Target, an MPN domain-containing protein from Monodopsidaceae: MVELQALPTLKILLHTAKYPHAEVCGLLLGPVNDVPIIDDAVPLFHHITVGPLMETAFLMVEQYANSEGKRLAGFYHAAAQANGPETHPFMVTLVGKELASHRPDAILLRVKNEALSSRAAVPFEVLPLPGVEGAPKVEPVTVSPRGIQAFDQVSGNGKFAACRSLVDMDEHFDDARRDFRNRHIGDYL

Starting design, a 64-residue minibinder: MKLTKEMIKELKKEFSKEELKTQVAKGTIKLVKYVKNMGPGSDSLIQSILDYSKQSLKYIDEDD

The two are predicted to dock like this:
């Protein structure tokens, strides 16, 4: 079972909250050993992105992961929150196929917008890799409560500074002084 | 993740050629500006970005 630690949980939730009317996506990092642990996330885009910009983003995140002694563990996606429970988004299919070709153990993580609005359940699920044969099923994720609690605290206080301070790769490309590594987000945990 | 002919074939199932070209062009412009702002000595990297973009546009125009 996939374990999503507090830091990536908070980063993903802040990313969705920063762009509630847009789909968002990013990459998941984990330790290089056998355990299916996700210990960081790198927000990438809040719109469809293809071509050299997408490739450069992946290369930069891979370089960052290597410098931290980590691996690319997966990809996350959230549909626009205004659209409700959503159809299969194109970005998941495209990126999932690419990740599967290089990393057959890669994790596709969907943010469950329906769980965000209800506050009832774990707001993430693992999706089957596209084009991989077998009986892949939508699976639950073990999520650190600390990440969800931190998100609730920053959003519940009406303080949007954490959301505004989260940087995705698209914003980094617009202004390189904005650091896509988001090392400051851990301070909210 | 390199944009291959196969990936573009899948993209055409959801997006028009015009939409795909627009996204490639927008991303290329943004990336060129980013690389120029990194400082001098970026010309060969910019040319590589432009060559990649030209290849992507060629694949988008190809009939399947």
């Amino acid at each position: 079972m996939v374990e999503l630690q507090a830091l990536p949980t908070l980063k993903i939730l802040l990313h969705t909250a920063k762009y509630p009317h847009a789909e968002v996506c990013g990459l998941l990092l984990g330790p290089v050993n056998d355990v299916p642990i996700i210990d960081d996330a790198v927000p990438l885009f809040h719109h469809i992105t293809v071509g050299p910009l997408m490739e450069t983003a992946f290369l930069m995140v891979e370089q960052y992961a290597n410098s931290e002694g980590k691996r690319l563990a997966g990809f996350y996606h959230a549909a626009a929150q205004a659209n409700g429970p959503e159809t299969h988004p194109f970005m998941v299919t495209l990126v999932g196929k690419e990740l599967a070709s290089h990393r057959p153990d890669a994790i596709l993580l969907r943010v469950k917008n329906e769980a965000l609005s209800s506050r009832a359940a774990v707001p993430f699920e693992v999706l089957p890799l596209p084009g991989v044969e077998g009986a892949p099923k939508v699976e639950p994720v073990t999520v650190s409560p600390r990440g969800i609690q931190a998100f609730d605290q920053v959003s519940g206080n009406g303080k949007f500074a954490a959301c505004r301070s989260l940087v995705d790769m698209d914003e980094h490309f617009d202004d390189a002084r904005r650091d896509f590594r988001n090392r400051h987000i851990g301070d909210y945990l | 993740m390199k944009l291959t002919k196969e990936m573009i074939k899948e993209l055409k199932k959801e997006f028009s050629k015009e939409e795909l070209k627009t996204q490639v062009a927008k991303g290329t412009i943004k990336l060129v500006k980013y690389v120029k702002n990194m400082g001098p000595g970026s010309d060969s990297l910019i040319q590589s970005i432009l060559d990649y973009s030209k290849q992507s546009l060629k694949y988008i125009d190809e009939d399947d």

The site combines a hydrophobic stretch of the target (Ile48 to Met54), a neighbouring helical face (Phe90, Leu94, Glu98) and an acidic patch around Phe173. The binder meets it with its N-terminal loop and three helices. Structures and outcomes alike are predictions, untested by experiment. Each mutant is compared with the parent, the best design so far.

## Mutant 1

Tyr52Ser/Ser56Phe comes out ahead in the prediction and becomes the parent. In binder helix 3, Tyr52 lay against target Gly51, Pro52 and Glu55, hydrogen bonding to the last. Ser52 only grazes the target, while Phe56 takes over that surface from a position that had no stable contact. Glycine and proline plausibly make a good seat for a flat ring.

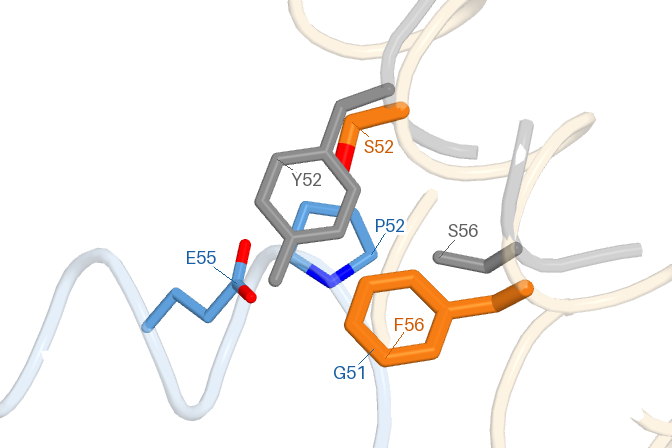
Tyr52Ser/Ser56Phe by target Gly51, Pro52 and Glu55, with old side chains gray, new ones orange and target residues blue. Only one of the repeated predictions is pictured each time, with dashes for its possible hydrogen bonds; the discussion ignores those that don't recur across predictions.

## Mutant 2

With Phe15Gly/Leu20Asp, the modelled interface deteriorates sharply. Binder loop residue Phe15 covered target Ile48 and Phe90, and Leu20 brushed Ile48 and Val50. Neither replacement keeps a contact, and binder Leu3, Leu11 and Gln23 also lose packing. Stripping hydrophobic cover from this patch is the likely cost.

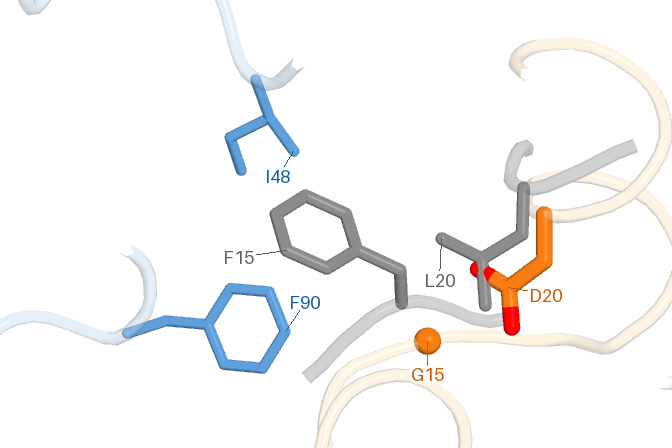
Phe15Gly/Leu20Asp with target Ile48 and Phe90.

## Mutant 3

Lys2Val/Leu3His/Glu14Leu/Phe56Glu ranks worse. Binder Leu3 packed on target Met54 and bonded through its backbone to Glu55; His3 shifts to Val50, Leu94 and Gly51. Glu56 keeps only target Gly51 and puts a negative charge near Glu55. Leu14 gains target Phe90, and position 2 stays marginal. The lost leucine and ring may outweigh that gain.

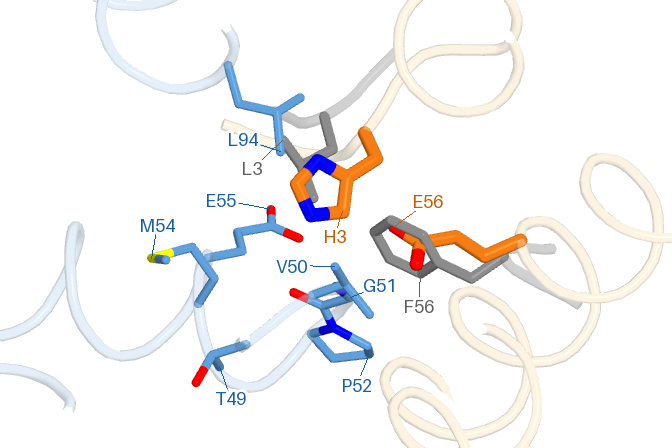
Leu3His and Phe56Glu among target Val50, Gly51, Met54, Glu55 and Leu94.

## Mutant 4

Glu14Asp/Leu31Phe/Ile49Lys/Ser52Lys falls far behind in the prediction. In binder helix 2, Leu31 fitted among target Pro52, Leu53, Thr56 and Phe173, but Phe31 holds only Pro52 and Leu53. Asp14 has no stable contact. Both new lysines form salt bridges with target Glu55, yet binder Leu3 loses its bond to that residue. Added charge pairs apparently cannot repay disturbed packing.

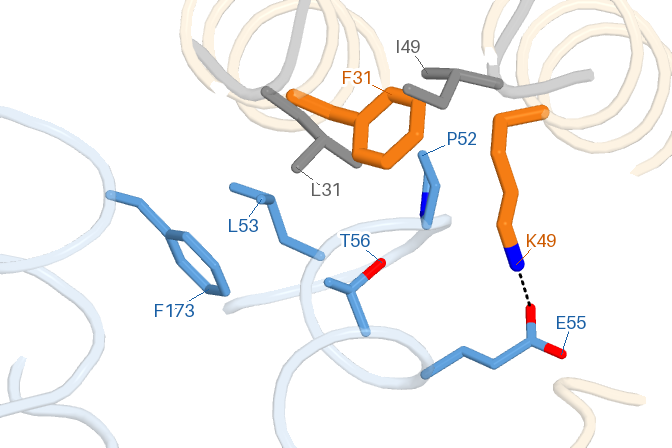
Leu31Phe and Ile49Lys near target Pro52, Leu53, Glu55, Thr56 and Phe173.

## Mutant 5

Leu11Phe/Lys30Asn is predicted to be very harmful. In binder helix 1, Phe11 extends the leucine's contact with target Leu94 to Val50 and Phe90. Asn30 trades the lysine's salt bridges to target Asp170 and Asp174, and its packing on Phe173 and Asp174, for a hydrogen bond to Asp174. Either crowding at 11 or lost contact at 30 could be responsible.

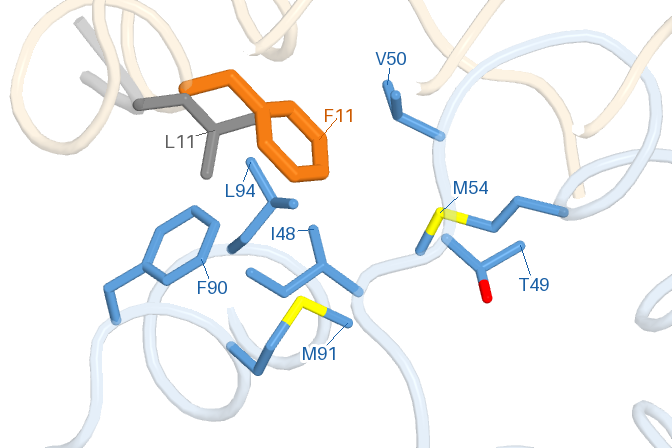
Leu11Phe among target Val50, Phe90 and Leu94.

## Mutant 6

Met1Asp/Lys2Asn/Gln23Arg/Gly27Phe ranks far worse, and the binder cannot be placed reliably. In the parent, Met1 rests on target Phe58, Glu98 and Leu99, Lys2 is peripheral, Gln23 lies on target Ile48, and Gly27 skims target Leu53. Aspartate seems ill suited to the methionine's partly greasy, partly acidic site, and a ring at 27 may lack room.

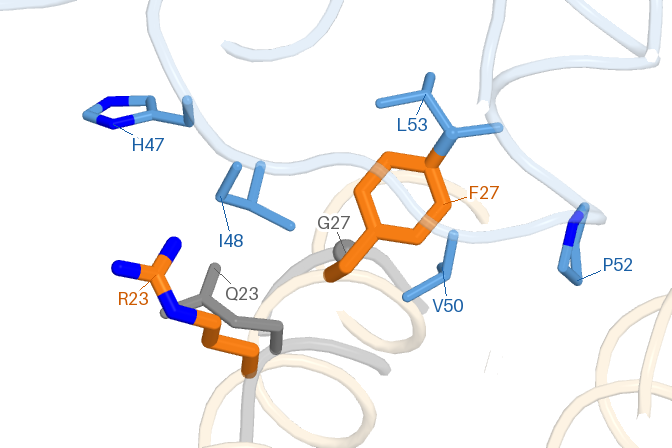
Gly27Phe and Gln23Arg with target Ile48, Val50, Pro52 and Leu53.

## Mutant 7

Lys2Pro/Leu3Arg/Ile49Glu/Ser53Pro also comes out far behind, with no trustworthy binding mode to inspect. Charges replace binder Leu3 and Ile49, which packed on target Met54 and Pro52 respectively. Pro2 restricts the N-terminal loop, and Pro53, replacing another contact with target Pro52, may distort helix 3. These possible causes cannot be separated.

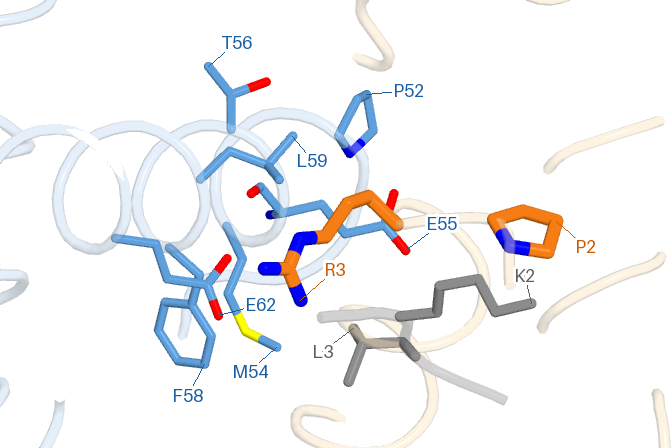
Leu3Arg and Lys2Pro, laid onto the parent's pose, near target Met54, Glu55 and Phe58.

## Mutant 8

The modelled interface improves with Met7His/Gln23Ala, which becomes the parent. Binder His7 keeps the methionine's contacts with target Leu94 and Glu98, and Ala23 still touches target Ile48. Binder Leu3 adds packing on target Glu55 and Leu94. Histidine may suit a border between hydrophobic and acidic surface, and alanine favors helix, but neither is tested alone.

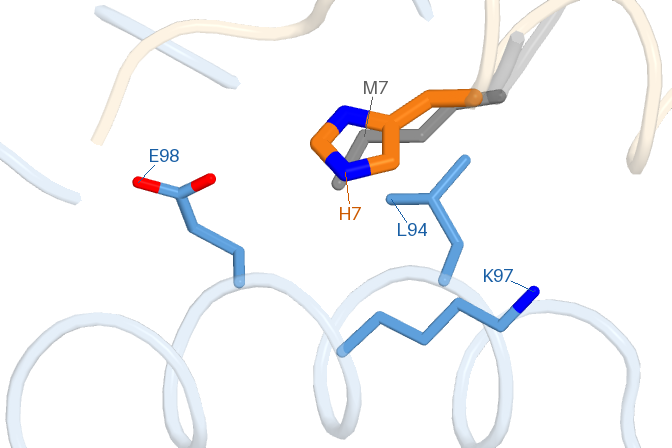
Met7His beside target Leu94, Lys97 and Glu98.

## Mutant 9

Met1Leu/Lys2Arg/Leu3His/Ile49Trp ranks much worse. The binder's N-terminus slides: Leu1 exchanges target Val95 for His102, Arg2 and His3 make backbone bonds to Glu98, and His3 abandons Met54, Glu55 and Leu94. Trp49 keeps target Pro52 and adds a hydrogen bond to Thr56. Binder His7 and Leu11 lose hydrophobic contacts, suggesting that helix 1 is unseated.

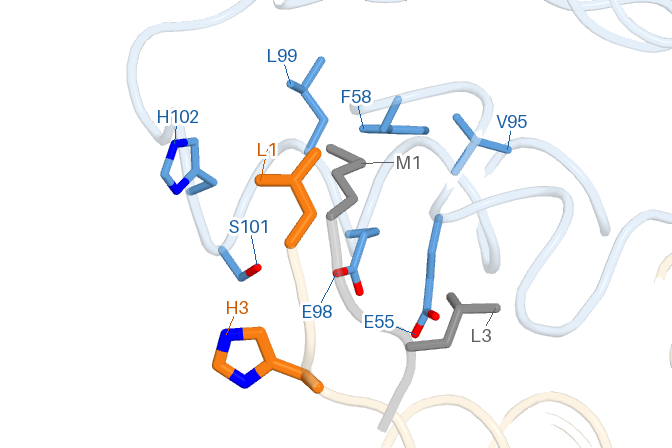
Met1Leu and Leu3His near target Glu55, Phe58, Glu98, Ser101 and His102.

## Mutant 10

Phe15Tyr/Leu57Phe/Tyr59Trp/Asp61Glu is predicted to be helpful and is carried forward as the parent. Binder Tyr15 keeps a ring on target Ile48 but no longer packs on Phe90. The other mutations, in helix 3, have no stable target contact before or after. The contacts do not explain the gain.

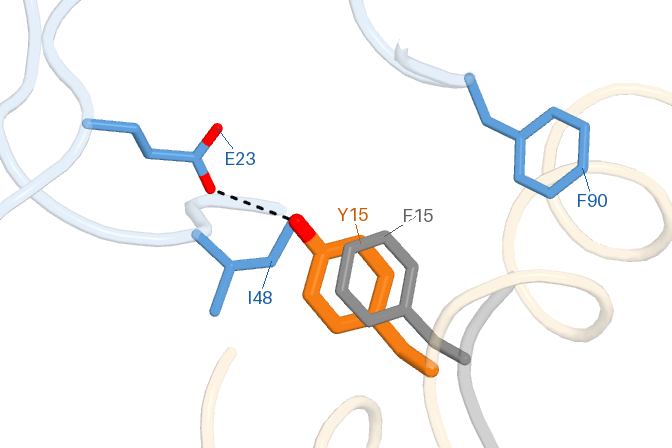
Phe15Tyr with target Glu23, Ile48 and Phe90.

## Mutant 11

Gly27Met/Leu31Phe comes out far behind, and the prediction finds no dependable placement. Both mutations add bulk where binder helix 2 faces target Leu53. Each position has now been enlarged in two strongly unfavorable mutants, which suggests that this helix has little spare room.

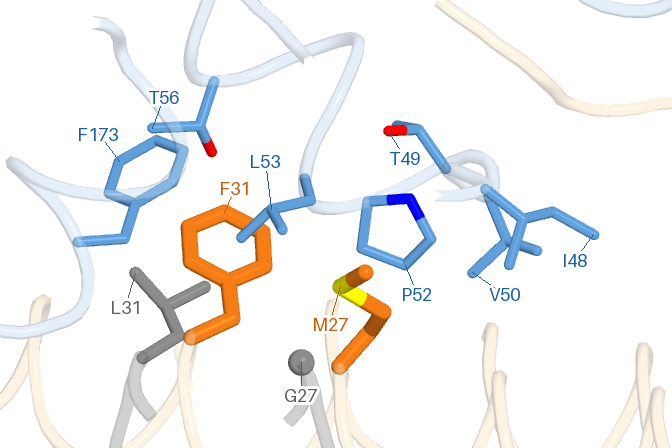
Leu31Phe and Gly27Met by target Pro52, Leu53, Thr56 and Phe173.

## Mutant 12

Lys30Leu/Ser53Lys is predicted to be harmless, and the parent stays. Binder Leu30 loses the salt bridges but still packs on target Phe173 and Asp174, while binder Lys33 picks up a bridge to Asp174. Lys53 gives up a faint contact with target Pro52. Set beside Asn30, this hints that packing matters more than charge at 30, at least with another lysine nearby.

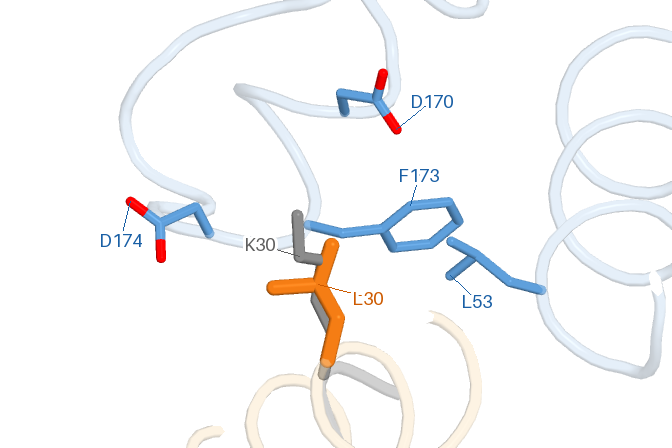
Lys30Leu with target Leu53, Asp170, Phe173 and Asp174.

## Mutant 13

With Glu14Asp/Leu31Ile, the modelled interface deteriorates. Binder Asp14 preserves the packing and hydrogen bond that Glu14 makes to target Phe90 in this parent. Ile31 keeps target Leu53, Thr56 and Phe173 but loses Pro52. Isoleucine branches closer to the backbone than leucine, so shape is the probable problem.

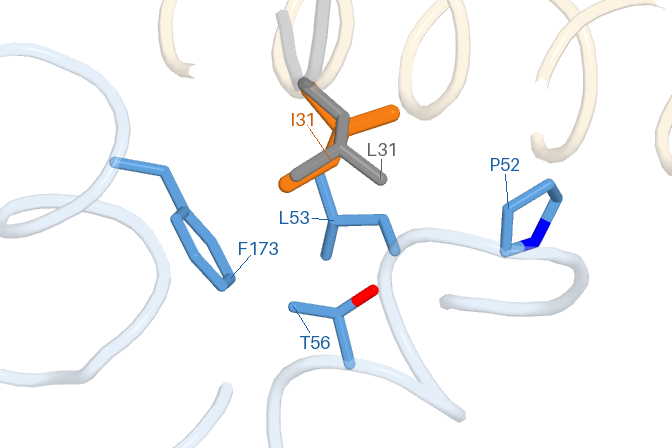
Leu31Ile among target Pro52, Leu53, Thr56 and Phe173.

## Mutant 14

His7Leu/Ala23Leu ranks worse. Binder Leu7 touches target Leu94 but not Glu98, and Leu23 stays on target Ile48 with no new partner. Binder Glu14 also loses its packing on target Phe90. Extra hydrophobic bulk seems to bring little here, whereas methionine and histidine at 7 both reached the glutamate.

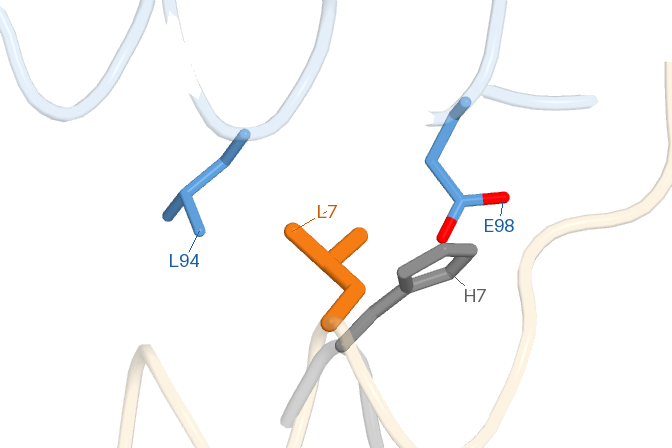
His7Leu beside target Leu94 and Glu98.

## Mutant 15

Glu14Asp/Lys30Leu comes out about level, so the parent is kept. Binder Asp14 holds target Phe90 and adds Pro89. Leu30 again packs on target Phe173 and Asp174, with binder Lys33 supplying the salt bridge. Tolerance of Asp14 here points further to Ile31 as the liability in mutant 13.

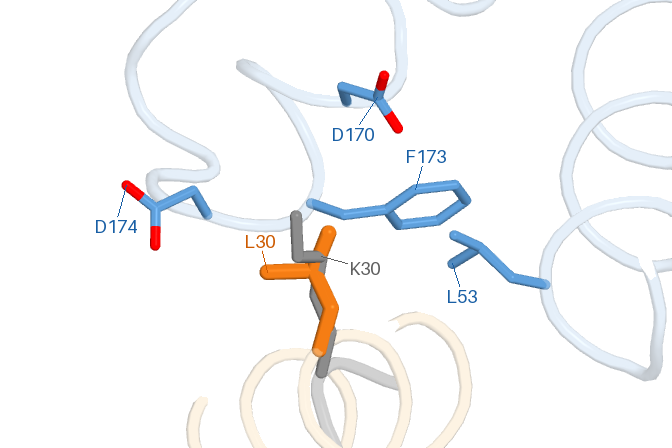
Lys30Leu next to target Asp170, Phe173 and Asp174.

## Mutant 16

Glu10Asp/Glu14Asp leaves the ranking essentially unchanged and is not adopted. In binder helix 1, Glu10 had no stable contact, while Asp10 pairs with target Lys97. Asp14 loses the hydrogen bond to the backbone of target Phe90 and only grazes it and His88. These changes may cancel, or both may matter little.

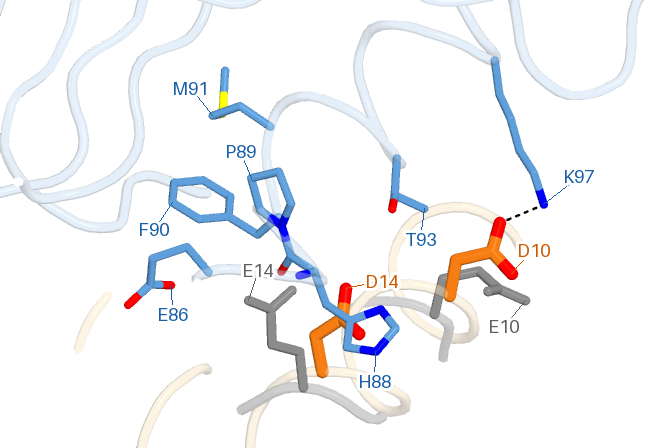
Glu14Asp and Glu10Asp with target His88, Phe90 and Lys97.

## Mutant 17

Glu10Asp/Phe56Trp comes out behind in the prediction. Binder Asp10 again pairs with target Lys97, and also touches Thr93. Trp56 exchanges target Pro52 for Met54 and hydrogen bonds to Glu55, while binder Leu3 loses its own bond and packing to Glu55. Since Asp10 appeared in a neutral mutant, the larger ring is the likelier cause, perhaps by displacing Leu3.

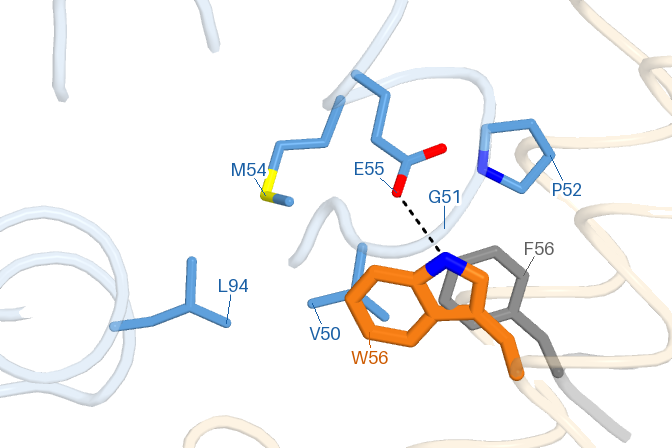
Phe56Trp by target Val50, Gly51, Pro52, Met54 and Glu55.

## What the target wants

The best design is mutant 10, which also carries the mutations of mutants 1 and 8. It ranks far better than the start, with a confidently predicted interface.

Final sequence: MKLTKEHIKELKKEYSKEELKTAVAKGTIKLVKYVKNMGPGSDSLIQSILDSSKQFFKWIEEDD

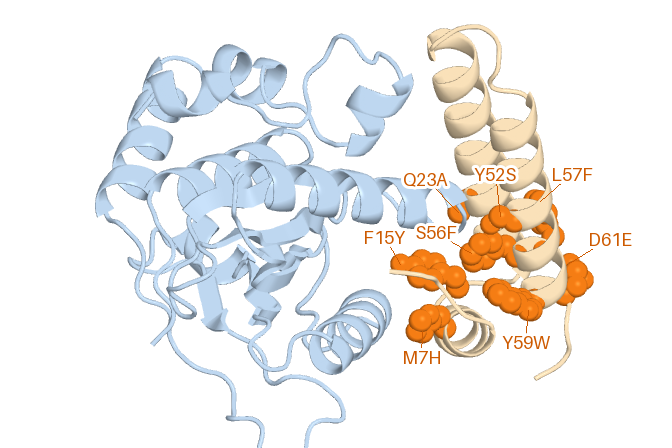
The final complex, with the target pale blue, the binder pale orange and side chains that differ from the start as orange spheres.

The predictions favor closely fitted hydrophobic contact around target residues 48 to 56, though every inference rests on combined mutations. Binder Leu31 sits among target Pro52, Leu53, Thr56 and Phe173. Phe56 covers target Val50, Gly51, Pro52 and Glu55, with Ile49 and a small Ser52 alongside. A ring at binder 15 and alanine at 23 meet target Ile48.

Toward the N-terminus, the favored binder residues are Met1 and Leu3 on target Met54 and Leu94, Leu11 on Val50 and Leu94, and His7 spanning Leu94 and Glu98. At the other end, binder Tyr34 hydrogen bonds to target His172, and position 30 accepts lysine or leucine against Phe173. Binder positions 10 and 14 tolerate either acidic side chain.

The predictions argue against bulk at binder 27, a larger or differently branched residue at 31, glutamate or tryptophan at 56, and polar or charged replacements for Met1, Leu3 and Ile49. New salt bridges and hydrogen bonds do not appear to compensate for lost packing.